Side-chain recognition between a nanobody and YabP

The target is the sporulation protein YabP from Coprococcus: MAEAANKNKPHKLIIDNRNSMSMTGVTKVISIDTDLVLLVTEQGKLKITGKNMQASTLDLDKGILELTGNFNTMVYSGEKEGALSLKSLFK

The starting binder is a nanobody of 116 residues: QLQLVESGGGLVQAGGSMRLSCAASGSIRFHIMGWHRQAPGKQRELVAAIAVQDTDYDDSVKGRFTISRDNTKNTVYLQMNSLKVEDTAVYYCARYRLRSGEWDYWGQGTQVTVSS

The two are predicted to dock like this:
């Protein structure tokens, strides 16, 4: 295991048959609910909607997340700066 | 469906410490969980919340309370230090649902009484 260069890690999102998803460059996971997933990636906040979603792999040291389920939308919003916080979810 | 059971409450003197536990019937590893409390005559209020990595605290308990989770036991904890009489309440564990913006699975609660 070696320290990589000081550049931002690449973010990839690969979807197979809309029922398996793998990602790199994941920096934060807020929650993985069966119908809504909130993440922060190297390319911004990511909101995923779907059904029966669950994590099969999470390794935040490597920035890897793998999900299974039935994926509907994948929406990026905002810049990485000002990342989604837990407090902002509550009124 | 998901069931949550709180334990660990009781009587404690001001300045003391107490740890609450919330045992879940299923995995909570990837969900937002929270501890709420309701004092007599007051509305239920969120005290502490834990997501996969993040935590958040009500200002009245910051520095005194710590929320944590043991994913192998499907259990959420609330460590309460430097307890005050004002902390007297029934404490409830709950799970947050992102889509609705509501807390939708609740335990039955455990009483915490802080005496002077």

The site combines a target strand, T27 to I32, the nearby acidic residues D33 and D35, and a largely hydrophobic C-terminal segment, L84 to K91. The binder's CDR1 hydrogen-bonds to the strand, CDR2 spans the strand and the C-terminal segment, and CDR3 reaches target D35 and F90. Numbering is sequential along each chain, with no antibody scheme.

Every structure and binding outcome here comes from computation rather than experiment. Each trial alters the best binder so far, called the parent, and is compared with it.

For the first trial, A49L, V52A and R97K, the prediction is that binding deteriorates. Binder K97 preserves the salt bridge to target D35, and A52 still touches target V29. The larger L49 reaches target L89, but binder A51 and D56 lose contact with target L86. Crowding is plausible, although no substitution is tested alone.

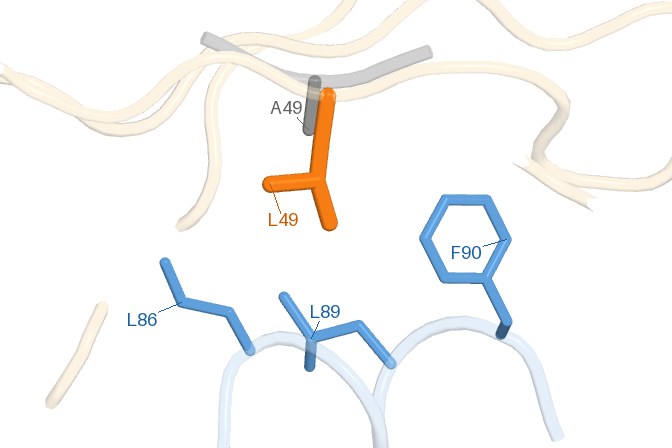
A49L beside target L86, L89 and F90, with the old side chain gray, the new one orange and target residues blue. Throughout, dashed lines are the polar contacts of just the one model drawn; the text follows the consensus of the predictions, so the two can differ.

With R29Q, R99S and D104G in place, predicted binding falls. Binder positions 29 and 104 have little contact to lose. Binder S99 hydrogen-bonds to target D35, but the salt bridges from both R97 and R99 disappear, suggesting a cost to leaving this carboxylate without a positive partner.

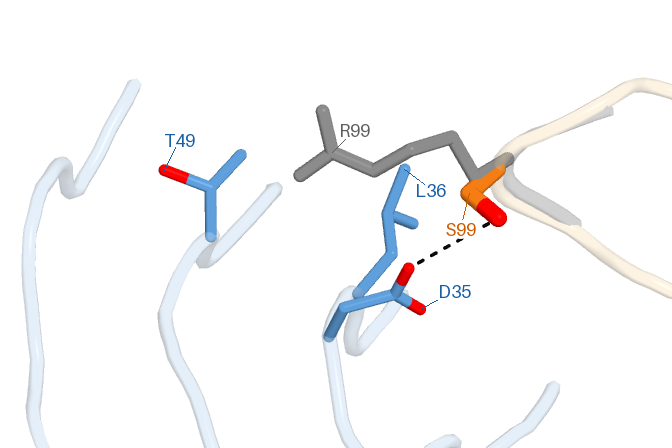
R99S with target D35, L36 and T49.

With Q53G, R97S and D104G, the binder is predicted to grip the target far worse. The parent's Q53 lies against target K28 and L60 and hydrogen-bonds to the backbone of target V29. Glycine does none of this, and serine at 97 gives up the salt bridge to target D35. Either loss could contribute.

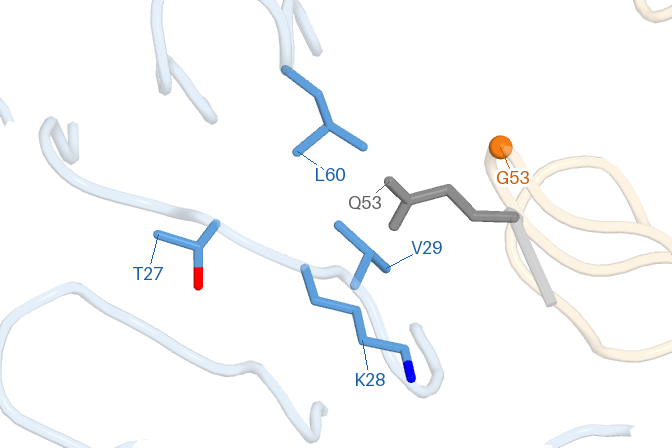
Q53G with target T27, K28, V29 and L60.

Here Q53F, Y96F and W103M are examined. Modelled binding is greatly diminished. Both phenylalanines retain nonpolar contacts, but they lack the groups that hydrogen-bond to the target backbone at V29 and L89. Methionine also only grazes target F90, where tryptophan offers a broad packing surface.

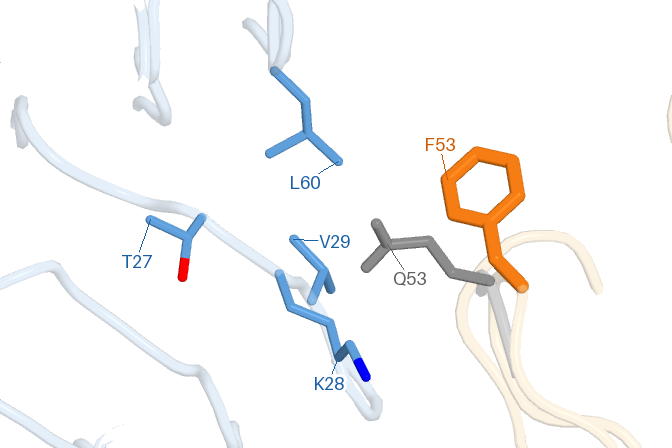
Q53F with target T27, K28, V29 and L60.

Under the single substitution Q53Y, interaction with the target is expected to be strongly disfavoured. Tyrosine keeps the contact with target L60 but loses those with K28 and the V29 backbone. This isolates binder position 53: a hydroxyl on a rigid ring apparently cannot replace an amide on a flexible chain.

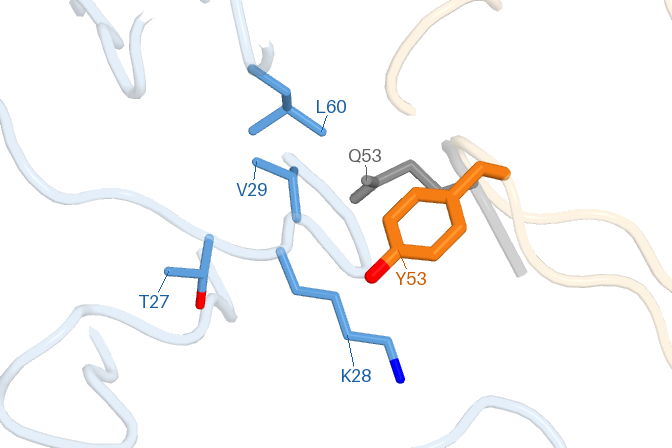
Q53Y with target T27, K28, V29 and L60.

The computed result for V52E is that binding deteriorates sharply. Glutamate retains valine's contact with target V29 and adds target L58, so lost contacts do not explain the outcome. One possibility is the cost of stripping water from a charge beside hydrophobic side chains.

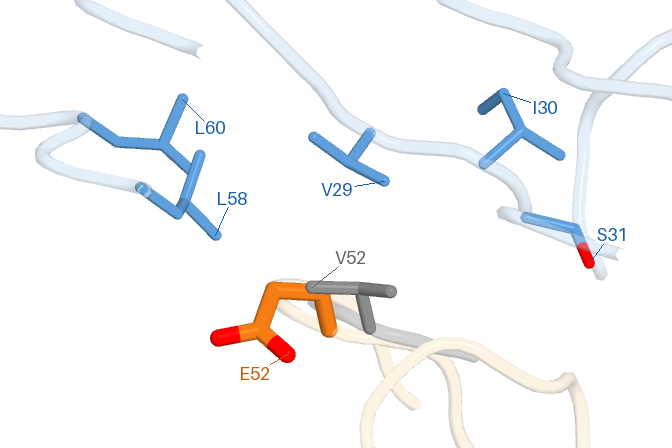
V52E with target V29, I30, S31, L58 and L60.

With D54E, R97Y and R99F in place, predicted binding falls steeply. Binder E54 maintains the salt bridge to target K28. The two aromatic residues touch target D35 but cannot balance its charge, and binder F30 and L98 both lose contacts with target S31. The penalty may reflect both lost charge pairing and a poorer fit along the strand.

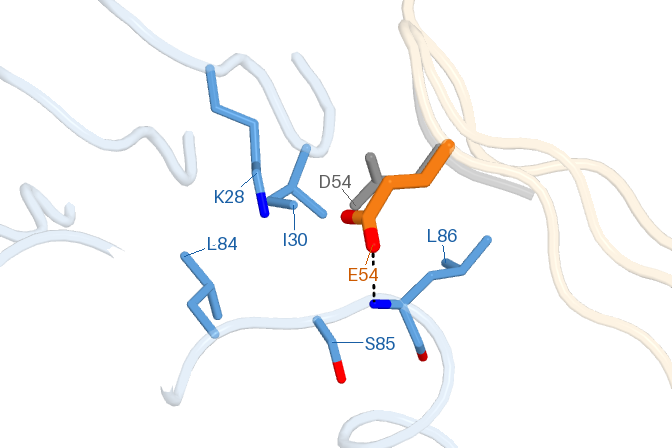
D54E with target K28, I30, L84, S85 and L86.

With I50V, the modelled binder grips the target about the same. Either side chain only brushes target L86, so the missing carbon probably matters little. The substitution is not retained.

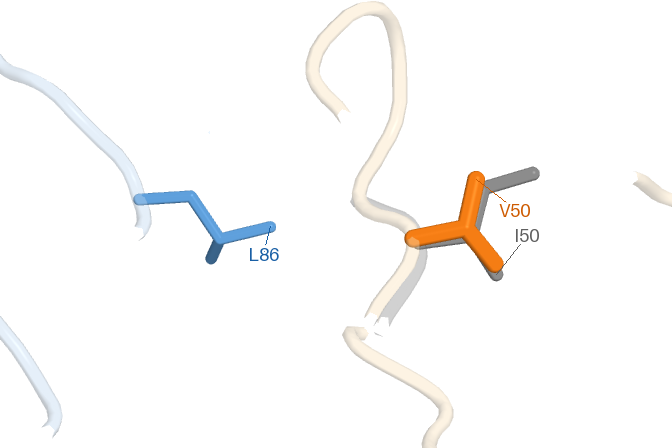
I50V with target L86.

Next, I50L, Y57S and L98I are examined, and predicted binding is much diminished. Binder positions 50 and 57 remain peripheral. Isoleucine at 98 keeps the backbone hydrogen bond to target D33 but no longer rests against that residue, while binder D56 loses its salt bridge to target K87. The effect cannot be assigned to one substitution.

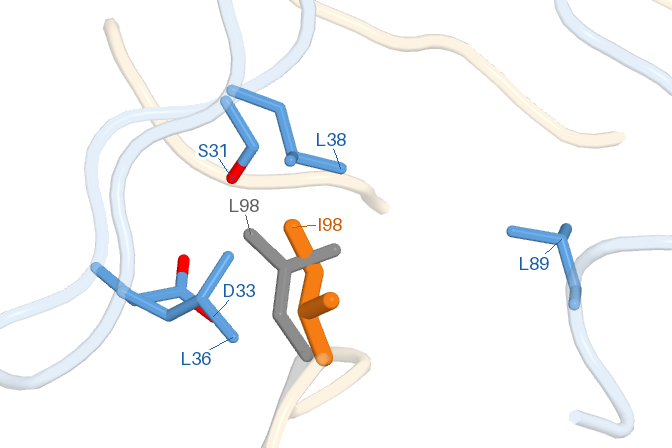
L98I with target S31, D33, L36, L38 and L89.

Under the F30L, Y57I and Y96G variant, interaction is predicted to be favoured. Binder L30 keeps the backbone hydrogen bonds to target S31 and I32 while giving up target A55 and L58, and G96 loses tyrosine's hydrogen bond to target L89. Meanwhile, binder D56 gains hydrogen bonds to target S85 and the L86 backbone. The target's C-terminal segment may settle better against the altered surface, though the cause is not isolated. All three substitutions pass into the new parent.

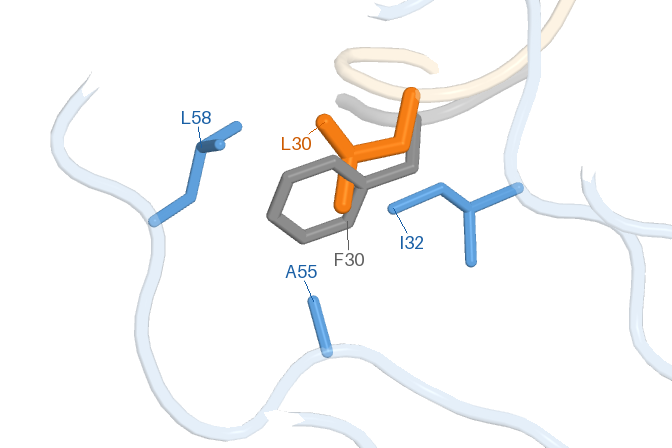
F30L with target I32, A55 and L58.

For D54M, the prediction is that binding improves. Aspartate's salt bridge to target K28 gives way to methionine contacts with target I30, L84, S85 and L86, and binder Q53 adds a backbone hydrogen bond with target V29. A flexible nonpolar chain that bridges the strand and the C-terminal segment appears to be worth more than the ion pair. M54 is carried forward.

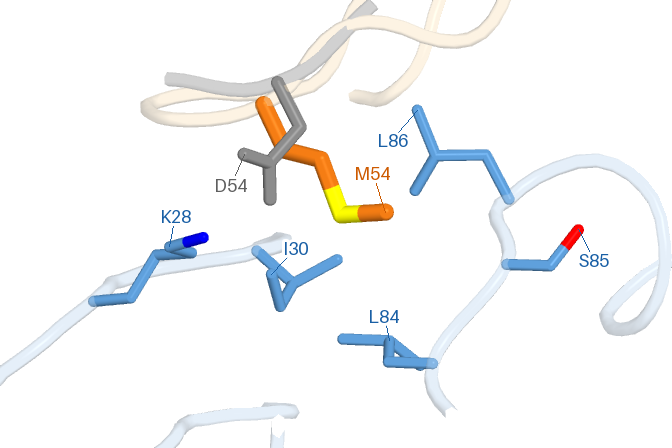
D54M with target K28, I30, L84, S85 and L86.

With V52D, D56L and W103S in place, computed binding falls sharply. Binder D52 gains a salt bridge to target K28 but loses its backbone pairing with target I30. Leucine at 56 forfeits the hydrogen bonds to target S85, L86 and K87, and serine at 103 does not reach target F90. The whole binder also shifts, which makes individual effects hard to separate.

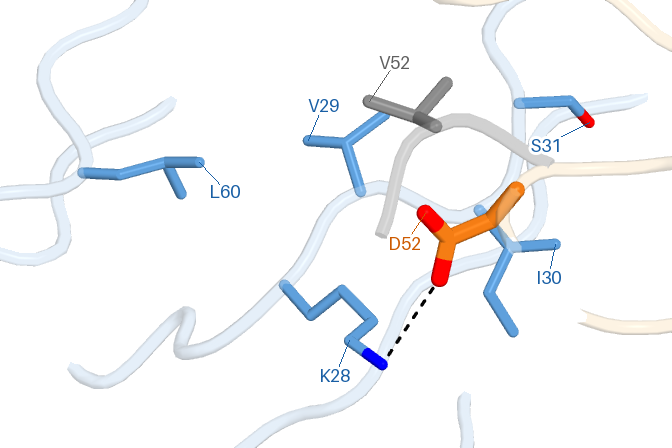
V52D with target K28, V29, I30, S31 and L60.

With Q53G alone, the binder is expected to grip the target far worse. Glycine gives up glutamine's hydrogen bonds to target V29 and nearly all its contact with target K28 and L60. Neighbouring binder V52 switches its backbone pairing from target I30 to V29, suggesting that glutamine helps align CDR2 with the strand.

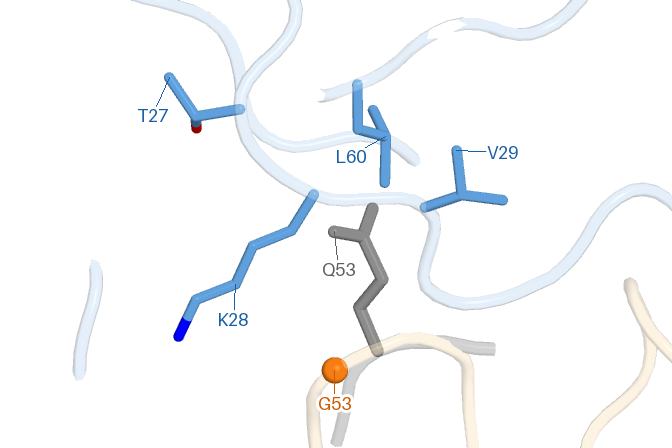
Q53G with target T27, K28, V29 and L60.

Here Q53M, D56H and L98V are examined. Predicted binding is greatly diminished. Binder M53 and H56 preserve packing but lose their predecessors' hydrogen bonds, and the shorter V98 packs against target L36 alone, where leucine also reaches S31, L38, L89 and F90. Both polar and nonpolar losses may contribute.

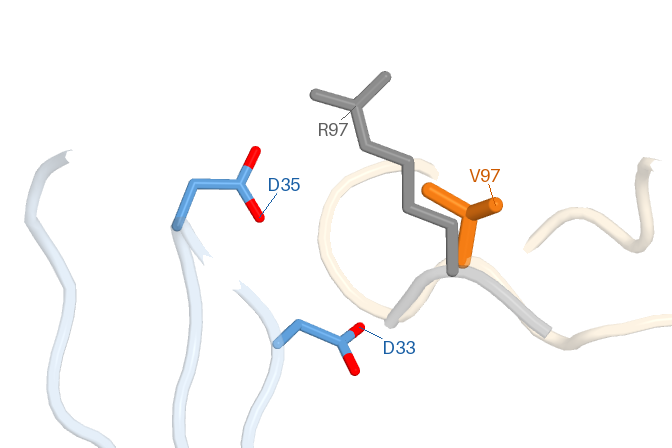
R97V with target D33 and D35.

That comparison follows a separate trial on the same parent, R97V, under which interaction is predicted to be essentially unaffected. Valine loses the salt bridge to target D35, but binder R99 remains available to pair with it, and binder S100 gains a backbone hydrogen bond to target K91. One arginine may suffice, although the parent keeps R97.

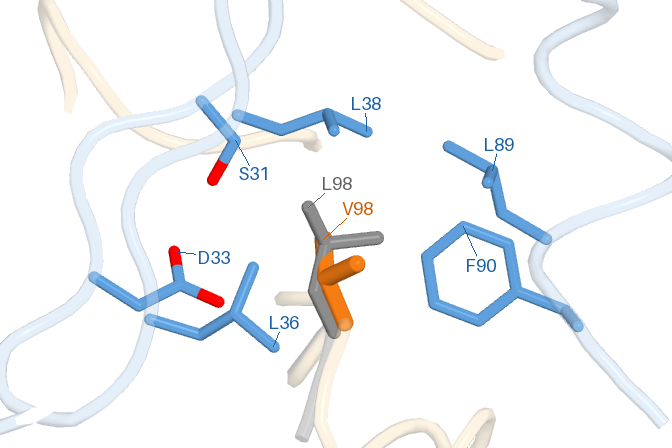
L98V with target S31, D33, L36, L38, L89 and F90.

Under the R29K, V52I and L98I variant, interaction is predicted to be disfavoured. Binder position 29 loses only a glancing contact. Binder I52 adds contacts with target S31 and I32, while I98 loses target F90. More contact at one position evidently does not ensure a better fit overall, and isoleucine's branching may suit position 98 less well than leucine's.

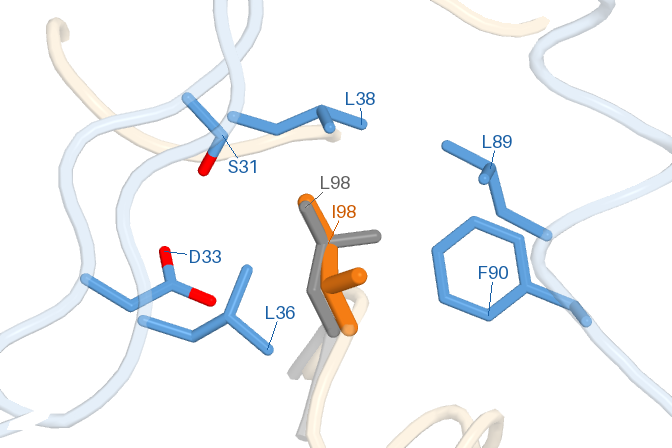
L98I with target S31, D33, L36, L38, L89 and F90.

The best design carries F30L, D54M, Y57I and Y96G, has a confidently modelled interface, and is predicted to bind better than the start: QLQLVESGGGLVQAGGSMRLSCAASGSIRLHIMGWHRQAPGKQRELVAAIAVQMTDIDDSVKGRFTISRDNTKNTVYLQMNSLKVEDTAVYYCARGRLRSGEWDYWGQGTQVTVSS

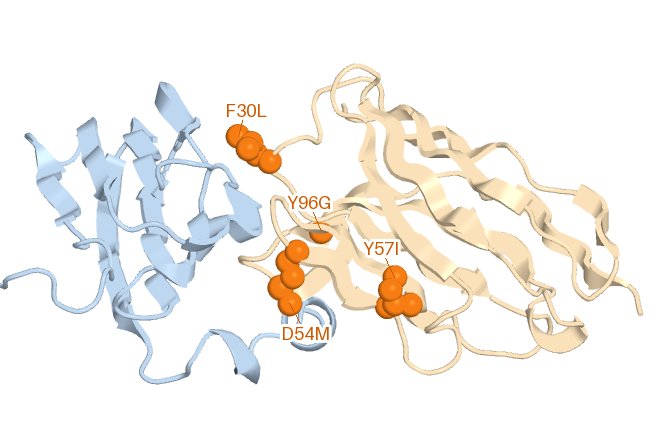
The final complex, with the target pale blue, the binder pale orange and the side chains that differ from the start as orange spheres.

The predictions favour a binder that pairs with the target strand through the backbones of positions 30, 52 and 53 while also holding the C-terminal segment. The clearest preferences are glutamine at 53, to hydrogen-bond with target V29, and methionine rather than aspartate at 54, between target I30 and L86. Valine suits position 52. Combined substitutions suggest, less firmly, keeping binder D56 for hydrogen bonds to target S85 through K87, L98 against target L36 and L38, W103 against target F90, and at least one positive side chain near target D35. The predictions argue against glycine or aromatic rings at 53, acidic residues at 52 and, more tentatively, beta-branched residues at 98.